A phenylalanine on a strand of the target lay at the heart of this site, met by nonpolar side chains from the binder's helix, strands and a loop. The target was the haemolysin-type calcium binding-related domain-containing protein of Novimethylophilus kurashikiensis, and its partner was a 63-residue minibinder. All structures and binding effects described here were computed, and none was measured.

Target sequence: MIDVFQFADGTSVTSADMAAAAKGINGTSSNDVLTGSALNDKIYGLSGNDTLTGGAGNDLLVGGVGSDLYKLGRGAGQDIIDNSTADTTPGKQDIVQYSADVASNQLWFQHVGSDLVVSIIGTTDKVNIQNWYSSTANHVQEFIAGDGKTLSDSQVDQLVNAMAGFAPPPQGQTTLPQSYQDQLAPTLAASWQ

Starting binder sequence: RKYKKKKDFLTLKEFNEYLNKAEETEFYEEGDYAILKIKVKGEWYALAIDRNSKELLFFKYER

Structure prediction before any mutation:
């Protein structure tokens, strides 16, 4: 039996979730599927081609060596991806994949310090891909939006540079203002495939 | 060991704020309790779960 314990706001955790939050969630050298709870988790894929889903909460996601998949979406909170590796194996394919309810035109790309920050427009949900601008070794190679469109890492700066010409979209708006859409449309079409 | 109950109504969001600031964490089971201890700014706190009553307690350890 799994014991479920409820916080005052009605959210639930198990004792296993508490243990994972304290110890971290560690994969193996094999291909692993790792899923966090609503607590702030630290998830380490290690070696292998891993799938990491932080869940709710503000999570740290570290794919490690290999071709790793980071699953994000609405309600994922404010996550950090550390895609660094001691082994920069050629041909790796690390991917950020968004849930079906996050279309390509609902993502906002910003250069912040050394990091790439990708936000879901109108929400506080975002991912900070650490040290993206410090080395291409820290890049994920592809973003897959919920509408099925894909973005390669080589096309990210086109979006970042175009979006830097605008004030960040306001909280609470689920779509870009029409003036933003009109001005960004060519760049969005050229970048997302 | 002396301790003071920190809060009667703890939300998960509030606990995540403590967990996010944690310098150290420990998880252990003792009797009917599962205990997640966290150290924040040099002070120890605990989220304790009583497996029998299903109650959550959050408290700060006193020195």
């Amino acid at each position: 039996m799994i014991d479920v314990f409820q916080f005052a706001d009605g959210t639930s955790v198990t004792s296993a979730d508490m243990a994972a939050a304290a110890k971290g969630i560690n994969g193996t050298s094999s291909n692993d599927v790792l899923t966090g709870s609503a607590l702030n988790d630290k998830i380490y894929g290690l070696s292998g081609n891993d799938t990491l889903t932080g869940g709710a909460g503000n999570d740290l996601l570290v794919g490690g060596v290999g071709s790793d998949l980071y699953k994000l979406g609405r309600g994922a909170g404010q996550d950090i991806i550390d895609n660094s590796t001691a082994d920069t194996t050629p041909g790796k394919q690390d991917i950020v994949q968004y849930s079906a309810d996050v279309a390509s035109n609902q993502l906002w790309f910003q250069h912040v310090g050394s990091d790439l920050v990708v936000s879901i427009i109108g929400t506080t949900d975002k991912v900070n891909i650490q040290n993206w601008y410090s080395s291409t070794a820290n890049h994920v190679q592809e973003f897959i939006a919920g509408d099925g469109k894909t973005l390669s890492d080589s096309q990210v700066d086109q979006l970042v540079n175009a979006m830097a010409g605008f004030a960040p979209p306001p909280q609470g708006q689920t779509t870009l203002p029409q003036s933003y859409q009109d001005q960004l449309a060519p760049t969005l079409a050229a970048s997302w495939q | 060991r002396k301790y003071k109950k920190k809060k009667d109504f703890l939300t998960l969001k509030e606990f995540n704020e403590y967990l996010n600031k944690a310098e150290e964490t420990e998880f252990y089971e003792e009797g009917d309790y599962a205990i997640l201890k966290i150290k924040v700014k040099g002070e120890w706190y605990a989220l304790a779960i009583d497996r029998n009553s299903k109650e959550l307690l959050f408290f700060k350890y006193e020195r």

That phenylalanine, target Phe7, formed a nonpolar surface with Phe5 and Met18, bordered by the target's polar Asp3, Asp9 and Asn40. Each step made substitutions in the best binder so far, the working design, and was compared with it.

## Step 1: Position 27

With p.Phe27Tyr, predicted binding held steady. On the binder's second strand, either ring rested against target Met18 and Ala19, and the added hydroxyl found no partner on the target. Elsewhere, binder Arg51 traded a hydrogen bond to target Ser15 for contact with Phe5. The substitution was not kept.

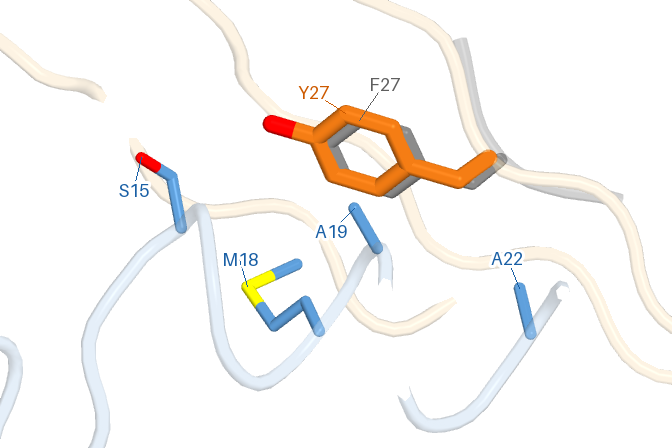
The p.Phe27Tyr site, with the old side chain gray, the new one orange, and target Ser15, Met18, Ala19 and Ala22 blue. Throughout, dashed lines are the polar contacts of just the one model drawn; a bond that most other predictions lack is treated as absent in the text.

## Step 2: Position 16

For the binder carrying p.Asn16Leu, modelled association was on par with the working design. The helix asparagine had hydrogen-bonded to the target's Ala38 backbone and to Asn40, whereas leucine only leaned on target Leu39. Binder Asn20 gained hydrogen bonds to target Asn40 and Asn58, which may have compensated. Asn16 stayed.

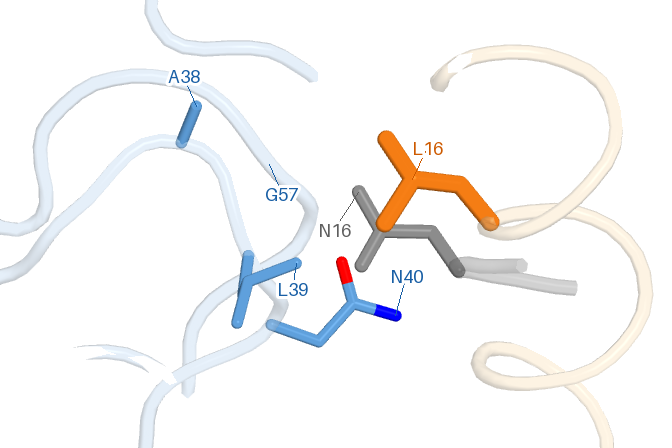
The p.Asn16Leu site beside target Ala38, Leu39, Asn40 and Gly57.

## Step 3: Position 49

For p.Ile49Val, the prediction was better binding. Both side chains reached target Phe5 and Met18 from the fourth strand, so the contacts did not explain the gain. Valine, one carbon smaller, may have fitted the surface more easily. It entered the working design.

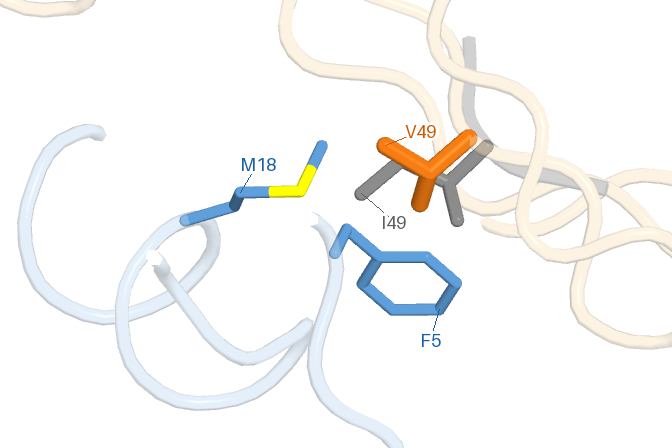
The p.Ile49Val site with target Phe5 and Met18.

## Step 4: Position 36

According to the model, p.Leu36Gln probably impaired recognition. The third-strand leucine had touched target Met18 and Ala22, while glutamine kept only Met18. Binder Val49 also lost Met18, binder Lys54 lost its salt bridge to target Asp3, and binder Glu29 came near that like-charged aspartate. A polar amide plausibly suited this nonpolar patch poorly, and leucine was retained.

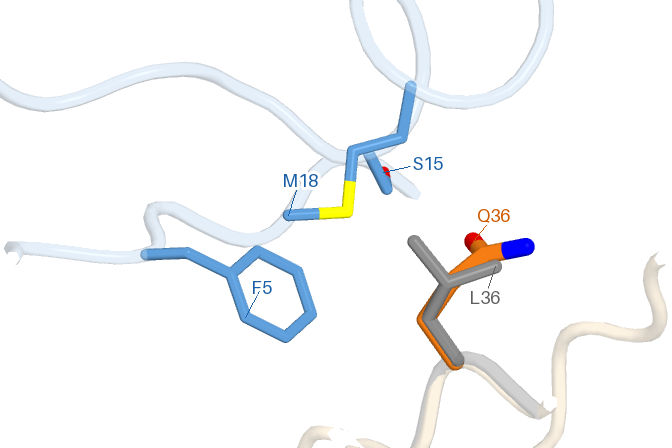
The p.Leu36Gln site with target Phe5, Ser15 and Met18, the old binder overlaid on the new pose.

## Step 5: Position 12

Carrying p.Leu12Phe, the binder was predicted to bind less well than the working design. The helix leucine had nestled among target Phe7, Thr11, Ala38 and Leu39. Phenylalanine kept these neighbors and added target Val13, but its backbone no longer hydrogen-bonded to target Asp9, and binder Leu36 parted from target Ala22. The larger ring may have disturbed the seating of the helix. It was dropped.

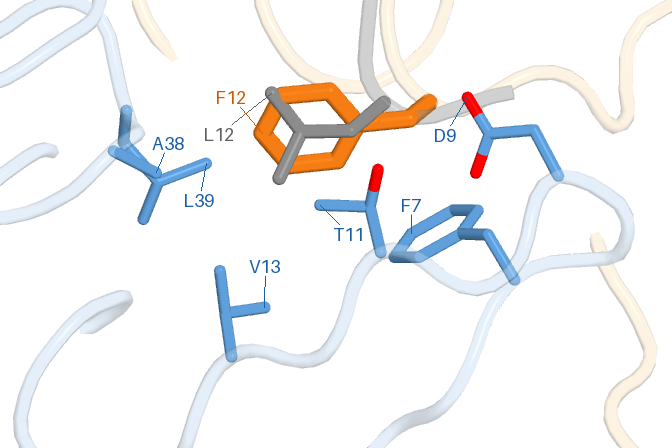
The p.Leu12Phe site among target Phe7, Asp9, Thr11, Val13, Ala38 and Leu39.

## Step 6: Positions 9, 10, 35 and 56

The computed verdict on p.Phe9Tyr + p.Leu10Glu + p.Ile35Met + p.Leu56Ala was far poorer binding. The binder could not be placed reliably, leaving its new contacts unknown. Its Phe9 and Ile35 had been marginal to the interface, but Leu10 and Leu56 had both covered target Phe7. Charging one leucine's position and shortening the other was a plausible cause, though neither change was isolated. The set was discarded.

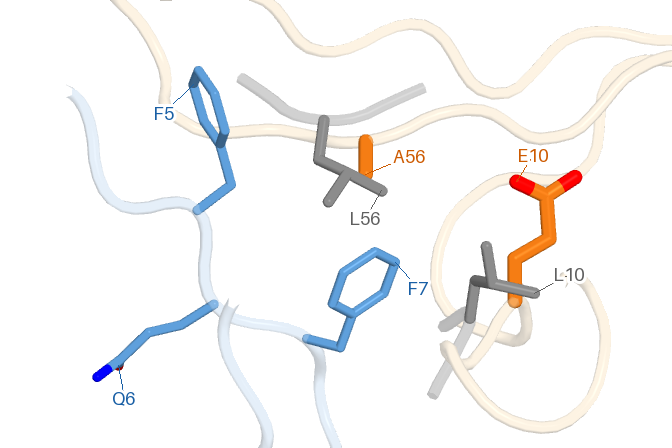
The p.Leu56Ala and p.Leu10Glu sites with target Phe5, Gln6 and Phe7.

## Step 7: Positions 11, 19, 20 and 49

With p.Thr11Leu + p.Leu19Ser + p.Asn20Thr + p.Val49Met, predicted binding weakened. In the helix, Ser19 replaced leucine's packing with a hydrogen bond to target Asn40, and Thr20 bonded to target Asn40 and Asn58. Binder Leu11 and Met49 reached further, to target Ala8 and Val13 respectively. However, binder Phe15 lost target Phe7, and binder Leu12 lost target Leu39 and its backbone bond to Asp9. These central losses perhaps outweighed the gains, and nothing was kept.

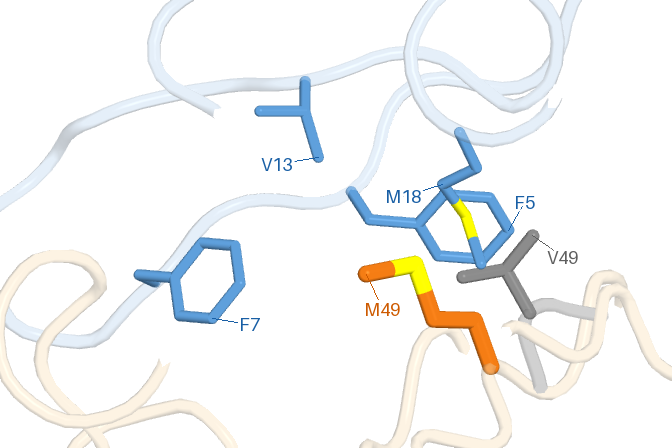
The p.Val49Met site with target Phe5, Phe7, Val13 and Met18.

## Step 8: Position 51

For the binder carrying p.Arg51Met, modelled association was disfavored relative to the working design. At this stage the loop arginine only grazed target Asp3 and Phe5, as did methionine, so local contacts explained little. Removing a positive charge near the aspartate may have mattered, and binder Leu47 also lost target Met18. Arginine remained.

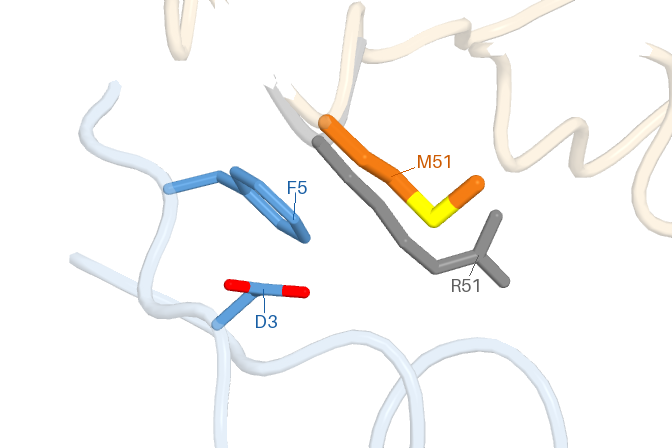
The p.Arg51Met site near target Asp3 and Phe5.

## Step 9: Positions 12, 13, 34 and 36

For p.Leu12Phe + p.Lys13Gln + p.Ala34Leu + p.Leu36Ala, the prediction was no real difference. The pose shifted, with third-strand Leu34 meeting target Asp3 and Phe5, and binder position 36 leaving target Met18 and Ala22 for Phe5. Binder Phe12 again gained target Val13 and lost the Asp9 bond, Gln13 made no lasting contact, and Leu10 let go of target Phe7 and Ala8. The rearrangement apparently offset the cost of Phe12 alone, but the set was not adopted.

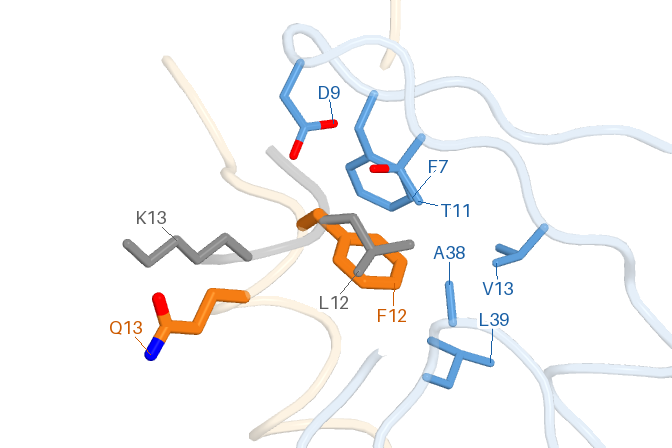
The p.Leu12Phe and p.Lys13Gln sites with target Phe7, Asp9, Thr11, Val13, Ala38 and Leu39.

## Step 10: Position 16

According to the model, p.Asn16Ser probably impaired recognition severely. No dependable arrangement of the complex emerged. Since leucine had been tolerated, losing the amide could not be the whole explanation. Serine was perhaps too short either to bond with target Ala38 and Asn40 or to lie against target Leu39. It was rejected.

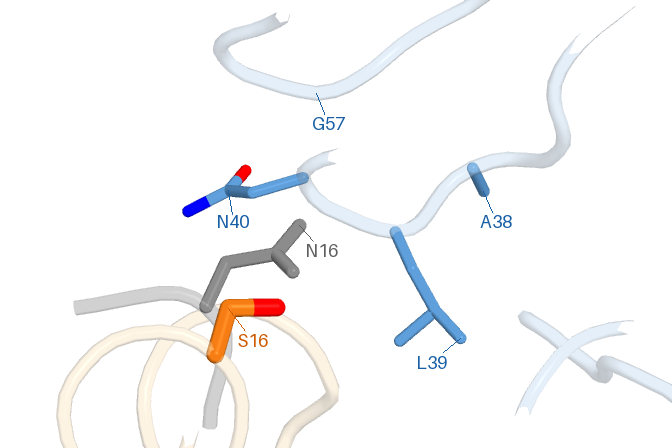
The p.Asn16Ser site with target Ala38, Leu39, Asn40 and Gly57.

## Step 11: Positions 15, 19, 50 and 56

Carrying p.Phe15Ile + p.Leu19Tyr + p.Asp50Trp + p.Leu56Asp, the binder fell behind the working design in predicted binding. In the helix, Ile15 kept target Phe7 but lost Leu39, while Tyr19 stretched to target Met18, Ala21 and Ala22, hydrogen-bonding to the Met18 backbone. Binder Leu36 lost that same patch, possibly crowded out. Binder Trp50 found no stable partner, and Asp56 met target Val4 instead of Phe7, a ring ill suited to a carboxylate. No single cause could be separated, and the set was dropped.

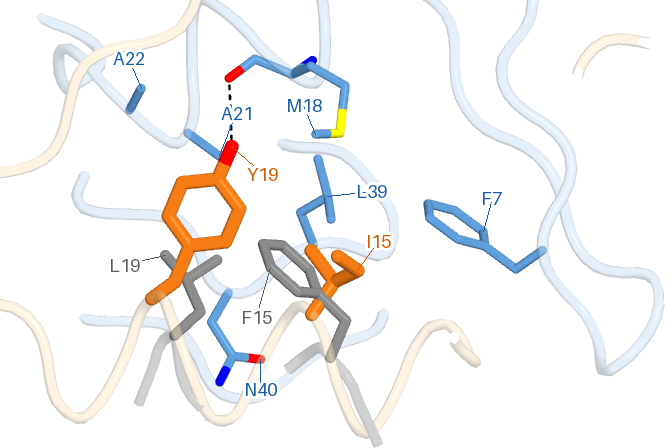
The p.Leu19Tyr and p.Phe15Ile sites with target Phe7, Met18, Ala21, Ala22, Leu39 and Asn40.

## Step 12: Position 20

The computed verdict on p.Asn20Glu was improved binding. The helix asparagine had merely brushed target Asn40, whereas glutamate hydrogen-bonded to target Asn58. Its longer side chain presumably reached that amide without disturbing the rest of the interface. Glu20 joined Val49 in the working design.

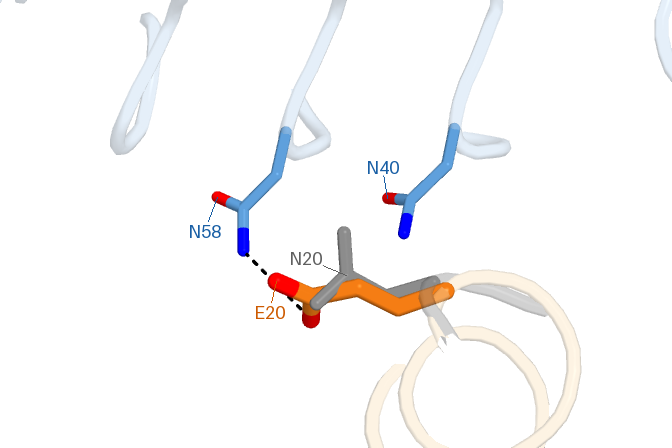
The p.Asn20Glu site with target Asn40 and Asn58.

## Step 13: Position 25

With p.Thr25Val, predicted binding weakened. The second-strand threonine had both touched target Ala22 and hydrogen-bonded to its backbone. Valine, similar in shape but lacking the hydroxyl, preserved only the packing, which suggested that the bond mattered. Threonine stayed.

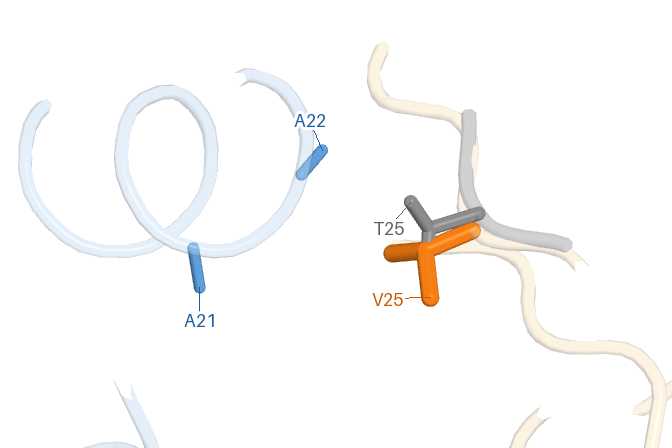
The p.Thr25Val site beside target Ala21 and Ala22.

## Step 14: Positions 3, 15, 20 and 49

For the binder carrying p.Tyr3Phe + p.Phe15Tyr + p.Glu20Asn + p.Val49Ile, modelled association was strongly disfavored. Binder position 3 had no persistent contact either way, and Tyr15 added target Met18. The other substitutions undid both earlier gains, removing the bond to target Asn58. Binder Leu10 also lost target Phe7, and binder Thr11 and Leu12 lost their holds on target Asp9. The reversals probably contributed, but the share of Tyr15 was unresolved. Nothing was carried forward.

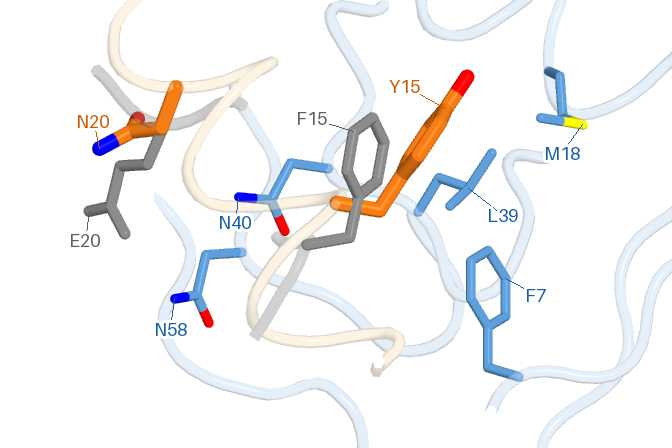
The p.Phe15Tyr and p.Glu20Asn sites with target Phe7, Met18, Leu39, Asn40 and Asn58.

## Step 15: Positions 10, 27, 34 and 51

For p.Leu10Ile + p.Phe27Tyr + p.Ala34Gly + p.Arg51Phe, the prediction was better binding. Binder Ile10 preserved the contact with target Phe7 and the backbone bond to Ala8. Binder Tyr27 kept target Met18 and Ala19 but not Ser15, and Gly34 remained peripheral. Binder Arg51, by now salt-bridged to target Asp3, gave way to a ring lying against target Phe5 and Ser15, and binder Lys54 also reached Phe5. Fuller coverage of that aromatic residue may have helped, though no substitution could be credited alone. All were kept.

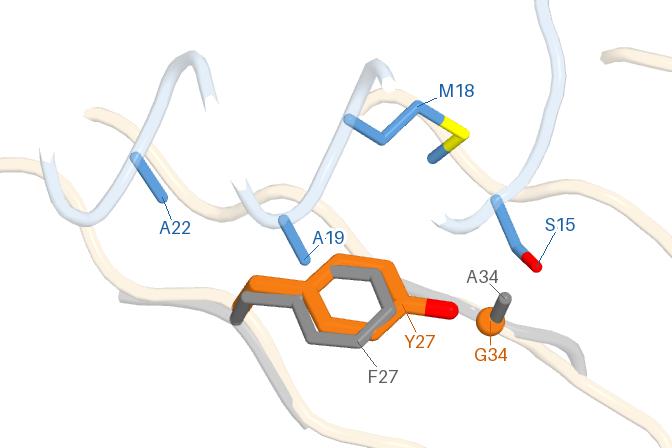
The p.Phe27Tyr and p.Ala34Gly sites with target Ser15, Met18, Ala19 and Ala22.

## What the predictions favored

The best design carried p.Leu10Ile + p.Asn20Glu + p.Phe27Tyr + p.Ala34Gly + p.Ile49Val + p.Arg51Phe. It was predicted to bind far better than the start, through a confidently modelled interface.

Final binder sequence: RKYKKKKDFITLKEFNEYLEKAEETEYYEEGDYGILKIKVKGEWYALAVDFNSKELLFFKYER

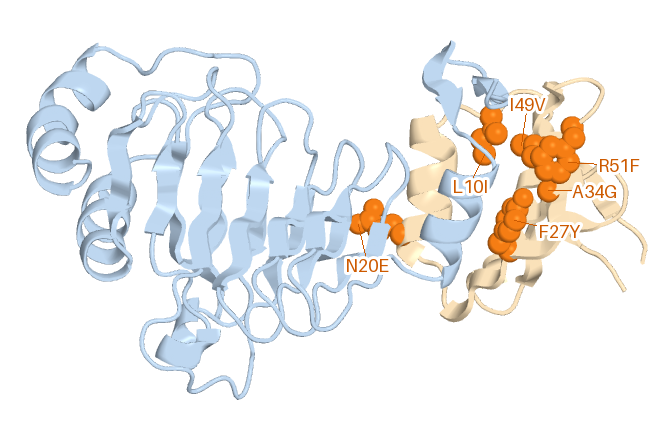
The whole final complex, with the target pale blue, the binder pale orange, and side chains that differ from the start as orange spheres.

The predictions favored nonpolar cover for target Phe7 from binder positions 10, 12, 15, 47 and 56, with backbone bonds to target Ala8 and Asp9 intact. Over target Phe5 and Met18, they favored binder Leu36 and a compact Val49, accepted phenylalanine or tyrosine at 27, and supported Phe51 as part of a combination. At the polar rim, they favored binder Asn16 against target Asn40 (leucine was tolerated), Glu20 reaching target Asn58, and the Thr25 hydroxyl at the target's Ala22 backbone. Binder Lys54 supplied the salt bridge to target Asp3.

The single substitutions to avoid in the binder were serine at 16, phenylalanine at 12, valine at 25, glutamine at 36 and methionine at 51. Combinations placing an acidic residue at 10 or 56 were also disfavored, and no variant that gained contacts while loosening its hold on target Phe7 improved predicted binding.